Mutating a minibinder against a bacterial FAD:protein FMN transferase

The binder covers a stretch of the transferase's strands, the loops beside them and a short helix, a surface mixing hydrophobic, polar and charged side chains.

Target sequence: MTEPPQETCFVNSNCSSFDGMKRFSHEAMATTFEVIIVHEDERYASQAAVAAFDEVDRLERELSRFIENSDVARINSQPANQPLQLGLDTFECLKIAVRMYGQTNGAFDITIGSLLKCWRNDDGSPREPSPKEIDLARLHTGTNLLQLDEAEHTVKLSAPVQIDLGGIGKGYAVDCVAELLRDWSIDVALISGGYSSVLALDAPVARASRPRIEQGRDGLATARMASPQKGWPLTMTNPAGSKEVLARPFLKKAALSGSGVQKGGHIIDPRTIKPVGGRLAAWSSAPDAATADALSTAFMIMGLDEIRQYCSTHPNTLAMVILDKQDESKPQETILRFGAWEKLID

Starting binder, 94 residues, the first lead: MKEKLEKLFLSLTKEEIKEMLDALEEGMYNIEFFIEENIKKRFKLTEEEFEEVKDYLFNNPVYFGGGDSPNSFIGMSPPLVLKFMLKDAYEEKQ

Structure prediction before any mutation:
């Protein structure tokens, strides 16, 4: 019995369905960046991954507050009312930060560096600031202290600030990788910046097990049995000690990010200048990774009504939060979801 | 359980692993059916053994970056985990 020649790849009979999906990793920004690329040309995909990781390294040098002469370090040394020329990526990060500051009513605020130092020792342990320290930090807190000039790509400060891009830096780098991959005509990929920030491009299509070749207008085979494209299959896990799986979303053309309370620390609300509690973790989904990162940070602070309102006015935004227990009469942890999660979890 | 699944996959020939990878690509969005047909039935697992496999796959996430991080929020779900386990088994065979 003979089978049709199409069962074996005519041009390359050693081609297999095993090909096309490759995973690459790189250490940068104090974490591991990973890309999963689906592409028929393995060498091309490898070259794209190298180019992407070189871009992440470049971004780290520009955006890290700990690197001498980085743009962030320059901003943190800038006197008030003196314009400072920025690189394009730093300027774009600041534009996103200003937008997220406005959209979250100040809950996301990159200028919280002075507040963090008020409430935490250098080793990360808690401290209690004096009222004078708090008053001084308040004068140097507010993303509204930044005045951006689009035409010149400059920033001018109404007062000195300490910028911390920890809430958007990885997401921005993930977004830059996505743009680079698209420039290389790679449309099916998954990009992660550490364990808490992921962006999915297009998702792999489930392959039909024996496509019947039908000649259409363009001569292309049509696989009527292919499953609908759902997305990249991910898990969301409780970062608190249980590590339980909370959801298994399928992510496509969207980002997913998470934030939580670090050991021994607390979250500072830049709007009140005081610690806020009751929130163990938050996730956000948004169209881009920088936005998702910023929102997951803000959702640790924003009231539940604020989160609900945000998601109702931004239909491509999803939120999930874990509330700390209030007393012994309540469930250990309460999980709340906002937005159309059924689009990701079905 | 991870080691048990790895041993099961390594008991397959390279050709059988390729067949399972093809089936996984087809069943990526219907993963419970894939696991029943290609793991439970193929390896003739008892109901108890199969429940242990399911518990492992659905309740033990694999995080990006290759490790268990105390601050991990997002990981791979079973279709991706199985994909890379099978690819690793394929590469390990001579």
């Amino acid at each position: 019995m003979t089978e049709p020649p199409q069962e074996t790849c005519f041009v390359n009979s050693n081609c297999s369905s095993f090909d096309g999906m490759k995973r690459f990793s790189h250490e940068a920004m104090a974490t591991t960046f990973e890309v999963i690329i689906v592409h028929e040309d393995e060498r091309y995909a490898s070259q794209a991954a190298v180019a992407a990781f070189d871009e992440v390294d470049r971004l780290e040098r520009e955006l890290s507050r700990f690197i001498e002469n980085s743009d962030v370090a320059r901003i943190n040394s800038q006197p008030a009312n003196q314009p400072l020329q920025l690189g394009l990526d730093t300027f774009e990060c600041l534009k996103i930060a200003v937008r997220m500051y406005g959209q979250t009513n100040g809950a996301f605020d990159i200028t919280i560096g002075s507040l963090l130092k008020c409430w935490r020792n250098d080793d990360g342990s808690p401290r209690e600031p004096s009222p004078k320290e708090i008053d001084l930090a308040r004068l140097h807190t507010g993303t509204n202290l930044l005045q951006l000039d689009e035409a010149e790509h400059t920033v001018k400060l109404s007062a000195p600030v300490q910028i911390d891009l920890g809430g958007i830096g990885k997401g921005y780098a993930v977004d830059c990788v996505a743009e680079l991959l698209r420039d290389w005509s790679i449309d099916v990929a998954l990009i992660s910046g550490g364990y808490s920030s992921v962006l999915a491009l297009d998702a792999p299509v489930a392959r039909a097990s024996r496509p019947r070749i039908e000649q259409g207008r363009d001569g292309l085979a049509t696989a009527r049995m292919a499953s609908p494209q759902k997305g990249w299959p991910l898990t969301m896990t409780n970062p608190a000690g249980s590590k339980e799986v909370l959801a298994r979303p399928f992510l496509k053309k969207a980002a997913l990010s998470g934030s939580g309370v670090q050991k021994g620390g607390h979250i500072i609300d830049p709007r009140t200048i005081k610690p806020v509690g009751g929130r163990l973790a938050a996730w956000s989904s948004a169209p881009d990774a920088a936005t998702a990162d910023a929102l997951s940070t803000a959702f640790m602070i924003m009231g539940l009504d604020e989160i609900r309102q945000y998601c109702s006015t931004h239909p491509n935004t999803l939120a999930m939060v874990i509330l700390d227990k209030q007393d012994e009469s309540k469930p250990q942890e309460t999980i709340l979801r906002f937005g159309a999660w059924e689009k990701l979890i079905d | 359980m991870k080691e048990k699944l790895e041993k099961l996959f390594l008991s397959l020939t390279k050709e059988e692993i390729k067949e399972m990878l093809d089936a996984l690509e087809e069943g990526m969005y219907n993963i419970e059916f894939f696991i029943e047909e290609n793991i439970k039935k193929r390896f003739k697992l008892t109901e108890e053994e199969f429940e242990e496999v399911k518990d492992y796959l659905f309740n033990n996430p694999v995080y990006f970056g290759g490790g268990d991080s105390p601050n991990s929020f997002i990981g791979m779900s079973p279709p991706l985990v199985l994909k890379f386990m099978l690819k690793d088994a394929y590469e390990e065979k001579q």

All structures and outcomes here are computational predictions, untested by experiment. Mutated residues always belong to the binder.

1. Phe73 lies against target Pro239, Gly258 to Gly260 and Trp283; Ser77 hydrogen-bonds through its backbone to target Pro233. How would phenylalanine 73 to methionine with serine 77 to tryptophan change the interaction? Result: It is predicted to weaken it. Met73 loses target Gly260 and a backbone bond to Tyr195, while Trp77 reaches target Arg248 and Phe250. A flexible chain may fill the ring's site less well.

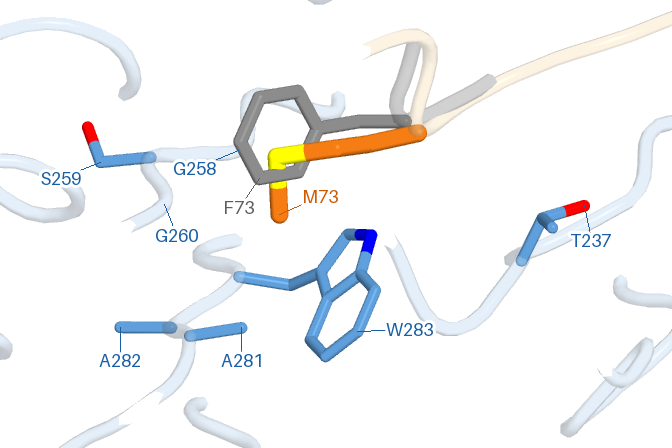
Phenylalanine 73 to methionine near target Gly258 and Trp283, with the old side chain gray, the new orange and target residues blue. Dashes in these pictures mark polar contacts in a single prediction; a bond that most other predictions lack is treated as absent in the text.

2. Helical Glu26 hydrogen-bonds to target Ser209; strand residue Met76 grazes target Arg23. Do glutamate 26 to proline and methionine 76 to phenylalanine make a stronger or weaker binder than the current lead? Result: A weaker one, by prediction. Phe76 meets target Arg23 and Ile36, but the Ser209 bond and binder Glu25's salt bridge to target Arg207 vanish. Proline may distort the helix.

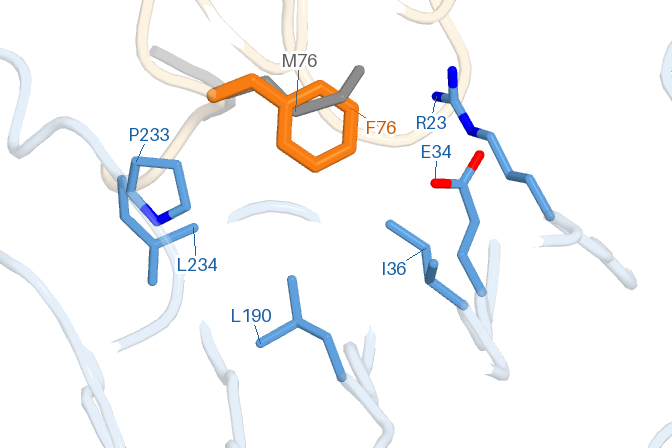
Methionine 76 to phenylalanine near target Arg23 and Ile36.

3. In a binder loop, Phe64 rests on target Leu190, Val198 and Leu234, and Ser69 on target Tyr195. Is the mutant with phenylalanine 64 to tyrosine and serine 69 to arginine stronger? Result: No, it is modelled as weaker. Tyr64 moves to target Arg23, and Arg69 bonds to target Thr32. The hydrophobic patch may disfavor a hydroxyl.

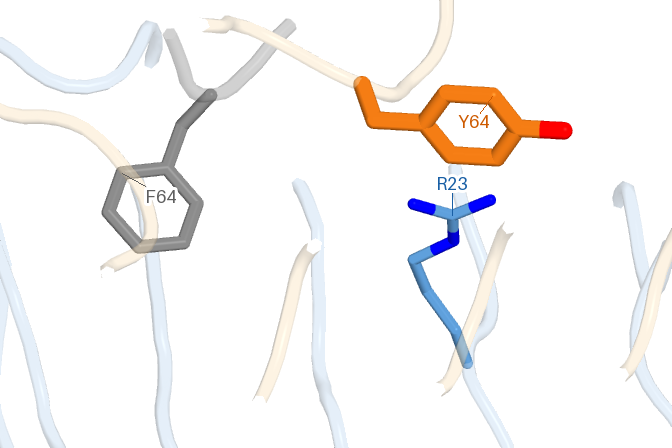
Phenylalanine 64 to tyrosine near target Arg23, with the old binder overlaid on the new pose.

4. Tyr29 hydrogen-bonds to the backbone of target Pro204 and Gly231; Ser69's backbone bonds to target Lys243. Do tyrosine 29 to aspartate and serine 69 to glycine weaken or strengthen the association? Result: Neither, as computed. Both replacements only skim the target, while binder Tyr63 gains a bond to target Thr237. The lost contacts seem dispensable or compensated. The current lead stays.

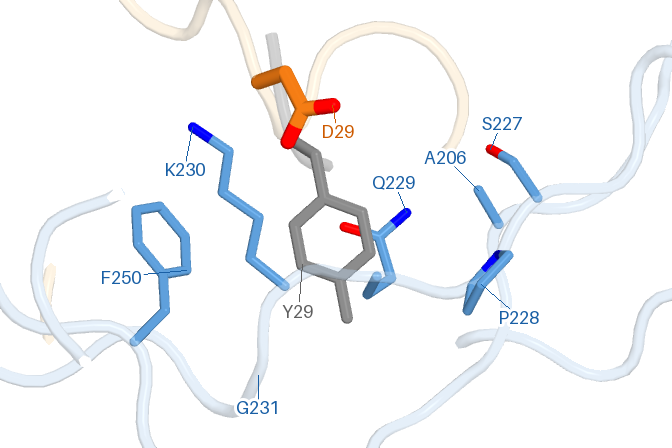
Tyrosine 29 to aspartate near target Gln229, Lys230 and Phe250.

5. Helical Ala23 has no lasting target contact; Lys87 touches target Phe18 and bonds to Met21's backbone. Is the binder worse after alanine 23 to aspartate and lysine 87 to glutamine? Result: No, it is predicted to bind better and becomes the current lead. Asp23 stays clear and Gln87 only brushes the target, so their contacts do not explain the gain. Added negative charge might suit the target's nearby lysines and arginines.

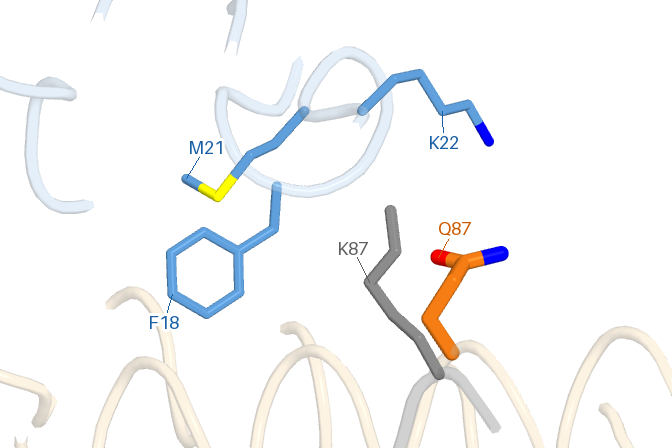
Lysine 87 to glutamine near target Phe18, Met21 and Lys22.

6. Phe73 and strand residue Gly75 make backbone hydrogen bonds, the former with target Tyr195 and Thr237, the latter with Thr235. Do phenylalanine 73 to asparagine and glycine 75 to leucine leave the target more firmly bound? Result: No, far less firmly by prediction, and the binder cannot be placed reliably. Losing the ring, crowding the strand, or both could be responsible.

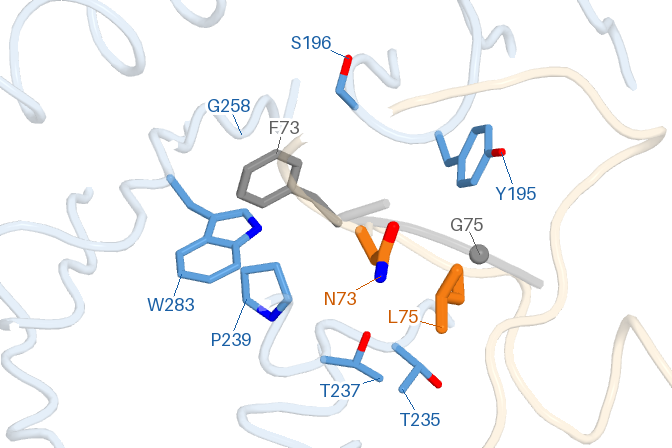
Phenylalanine 73 to asparagine and glycine 75 to leucine near target Thr235, Pro239 and Trp283.

7. Ser77 touches target Pro233 and Leu234; Pro79, early in the following helix, also touches Pro233. How would serine 77 to glycine with proline 79 to glutamate change the interaction? Result: It is predicted to strengthen it, giving a new lead. Both positions retain contact with Pro233. Glycine may ease the turn into the helix, and glutamate may complement nearby target Arg248.

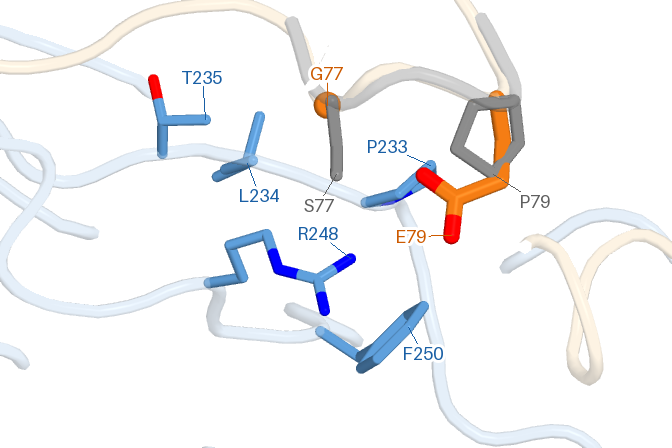
Serine 77 to glycine and proline 79 to glutamate near target Pro233 and Arg248.

8. Helical Glu32 grazes target Arg248; loop residue Asn71 has no persistent contact in the current lead. Do glutamate 32 to arginine and asparagine 71 to arginine make a stronger or weaker binder? Result: A far weaker one, as modelled. Arg71 reaches target Gln262, but Arg32 sits close to Arg248, where like charges probably repel.

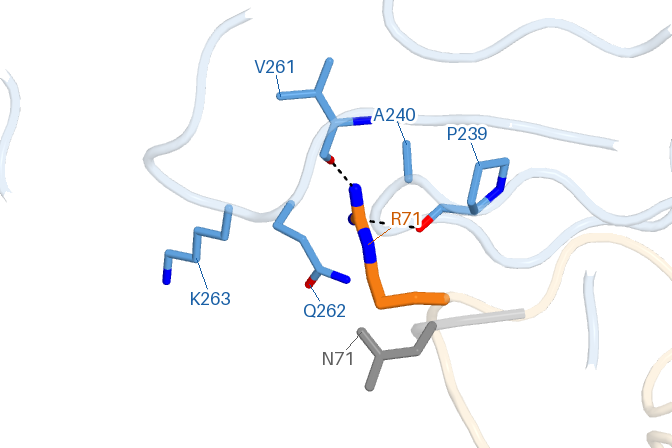
Asparagine 71 to arginine near target Val261, Gln262 and Lys263.

9. Glu26 now leans on target Arg207, and helical Ile31 brushes target Arg248. Is the mutant with glutamate 26 to leucine and isoleucine 31 to histidine stronger? Result: No, it is predicted to be far weaker. The pose shifts, with Leu26 against target Met21 and Pro204 and His31 skimming Phe250. Removing an acid from this basic loop may contribute, as may disturbing the binder's own packing.

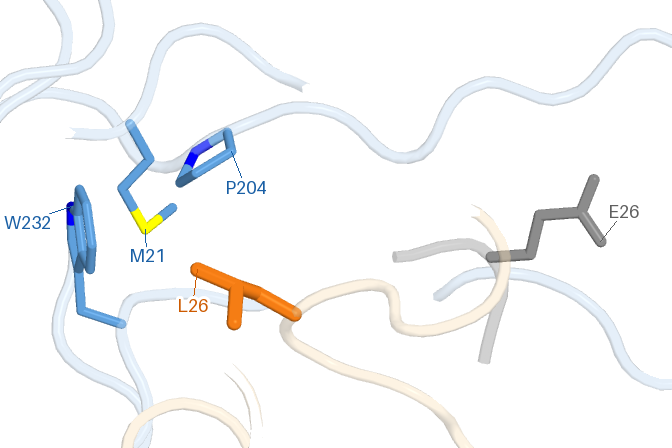
Glutamate 26 to leucine near target Met21 and Pro204, with the old binder overlaid on the new pose.

10. Beside Phe73 and its site at target Trp283, Ile74 nestles against target Val198, Leu234, Leu256 and Ser257. Do phenylalanine 73 to tyrosine and isoleucine 74 to leucine weaken or strengthen the association? Result: They weaken it, by prediction. Tyr73 keeps the ring's contacts and adds a bond to target Gly260, but Leu74 loses Leu234 and Ser257. Isoleucine's branching may fit better, though the hydroxyl could also carry a cost.

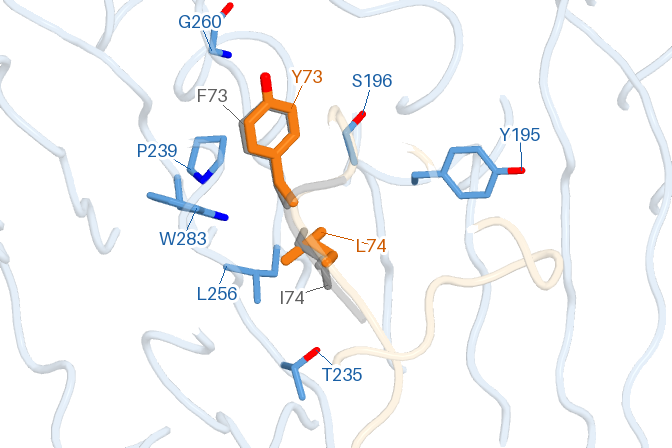
Phenylalanine 73 to tyrosine and isoleucine 74 to leucine near target Leu256, Gly260 and Trp283.

11. On one helix, Leu80 contacts target Trp232 and Pro233, and Gln87 grazes target Lys22. Is the binder worse after leucine 80 to tyrosine and glutamine 87 to asparagine? Result: Yes, far worse as computed. Tyr80 adds target Met21, Asn87 makes little contact, and binder Leu24 and Glu25 lose contacts with target Phe18. The larger ring may displace the neighboring helix.

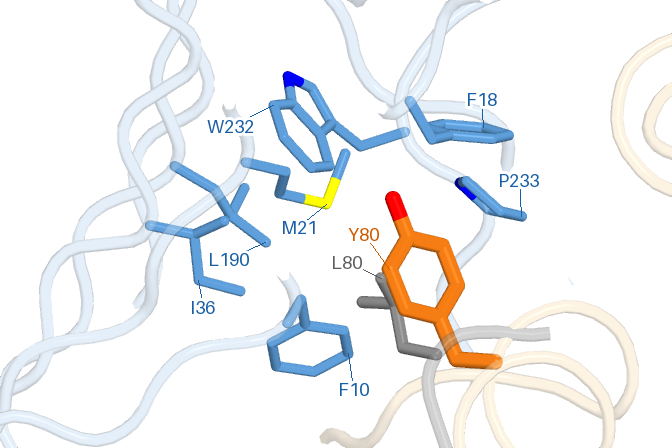
Leucine 80 to tyrosine near target Met21, Trp232 and Pro233.

12. Helical Glu25 forms a salt bridge with target Arg207; Lys83 bonds to the backbone of target Phe18 and Met21. Do glutamate 25 to valine and lysine 83 to isoleucine leave the target more firmly bound? Result: No, about as firmly by prediction, so the current lead stays. Val25 meets target Phe18 and Val205, and Ile83 meets Met21. Hydrophobic contact may offset the lost polar bonds.

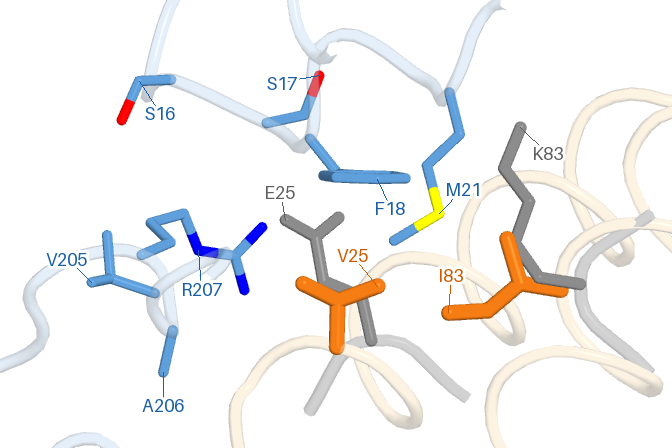
Glutamate 25 to valine and lysine 83 to isoleucine near target Phe18, Met21 and Arg207.

13. Glu26 touches target Arg207; Tyr29 lies along target Ser227 to Lys230 and bonds to that loop's backbone. How would glutamate 26 to lysine with tyrosine 29 to phenylalanine change the interaction? Result: It is expected to weaken it. Phe29 loses those bonds, and Lys26 hovers near target Arg207 and Arg212. Since mutant 4 tolerates losing the tyrosine, charge reversal is the likelier cause.

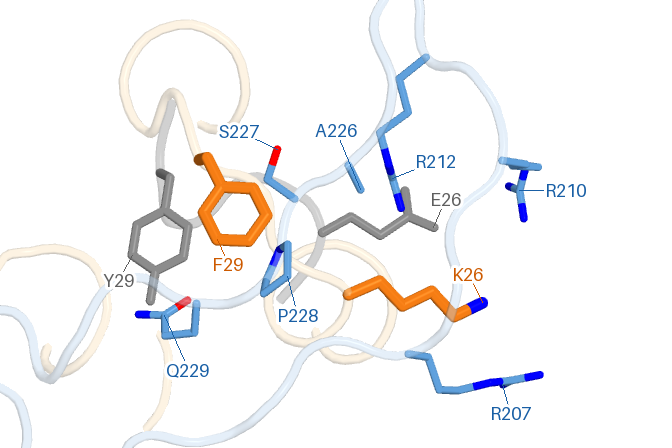
Tyrosine 29 to phenylalanine and glutamate 26 to lysine near target Arg207, Arg212 and Pro228.

14. Loop residue Met28 touches target Phe18 and Pro233; Gly75 pairs with target Thr235's backbone. Do methionine 28 to phenylalanine and glycine 75 to alanine make a stronger or weaker binder? Result: A stronger one, as modelled, and it becomes the current lead. Phe28 adds target Pro204, while Ala75 keeps the pairing. The ring may fill the space between the prolines, and alanine may steady the strand without leucine's bulk.

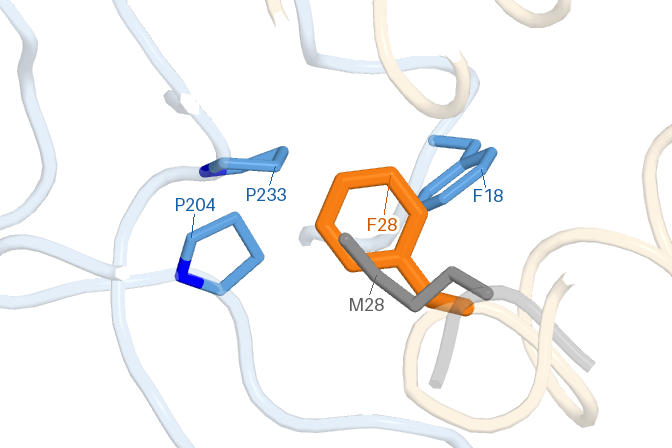
Methionine 28 to phenylalanine near target Phe18, Pro204 and Pro233.

15. Tyr29 lines the target loop around Lys230, and Glu79 now forms a salt bridge with target Arg248. Is the mutant with tyrosine 29 to arginine and glutamate 79 to arginine stronger? Result: No, it is predicted to be far weaker, with no dependable placement. Both mutations bring positive charge toward basic target residues, plausibly causing repulsion.

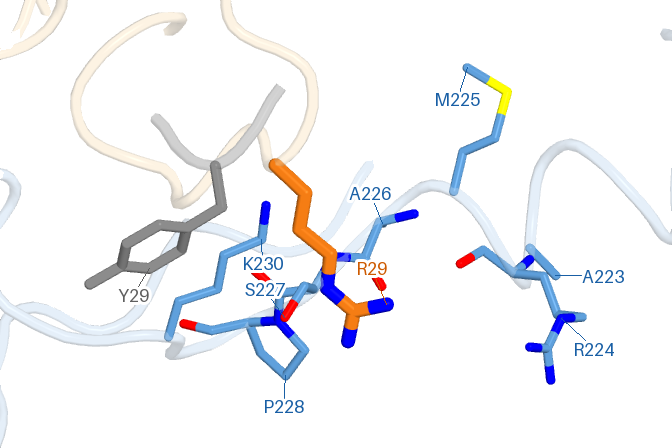
Tyrosine 29 to arginine near target Arg224, Ser227 and Lys230, with the mutant overlaid on the earlier design's pose.

The best design is mutant 14, which carries Asp23, Phe28, Ala75, Gly77, Glu79 and Gln87. Its interface is confidently modelled, and it is predicted to bind far better than the starting binder.

Final sequence: MKEKLEKLFLSLTKEEIKEMLDDLEEGFYNIEFFIEENIKKRFKLTEEEFEEVKDYLFNNPVYFGGGDSPNSFIAMGPELVLKFMLQDAYEEKQ

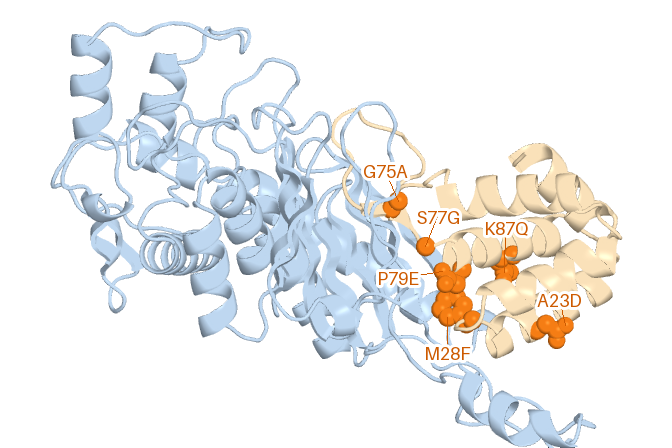
The final complex, target pale blue and binder pale orange, with side chains that differ from the start as orange spheres.

Because mutations come in pairs, each position's role is inferred. The predictions favor a binder segment from 73 to 77 that hydrogen-bonds to the target's backbone, with phenylalanine at 73, isoleucine at 74 and small residues at 75 and 77. Around it they favor hydrophobic side chains: Phe64 on target Leu190 and Val198, Phe28 between target Pro204 and Pro233, and Leu80 against target Trp232. Binder glutamates at 26 and 79 suit the surroundings of target Arg207 and Arg248, while positions 25, 29, 69 and 83 tolerate some substitutions. The predictions argue against positive charge facing those arginines, proline at 26, added hydroxyls at 64 and 73, and extra bulk at 75, 77 and 80.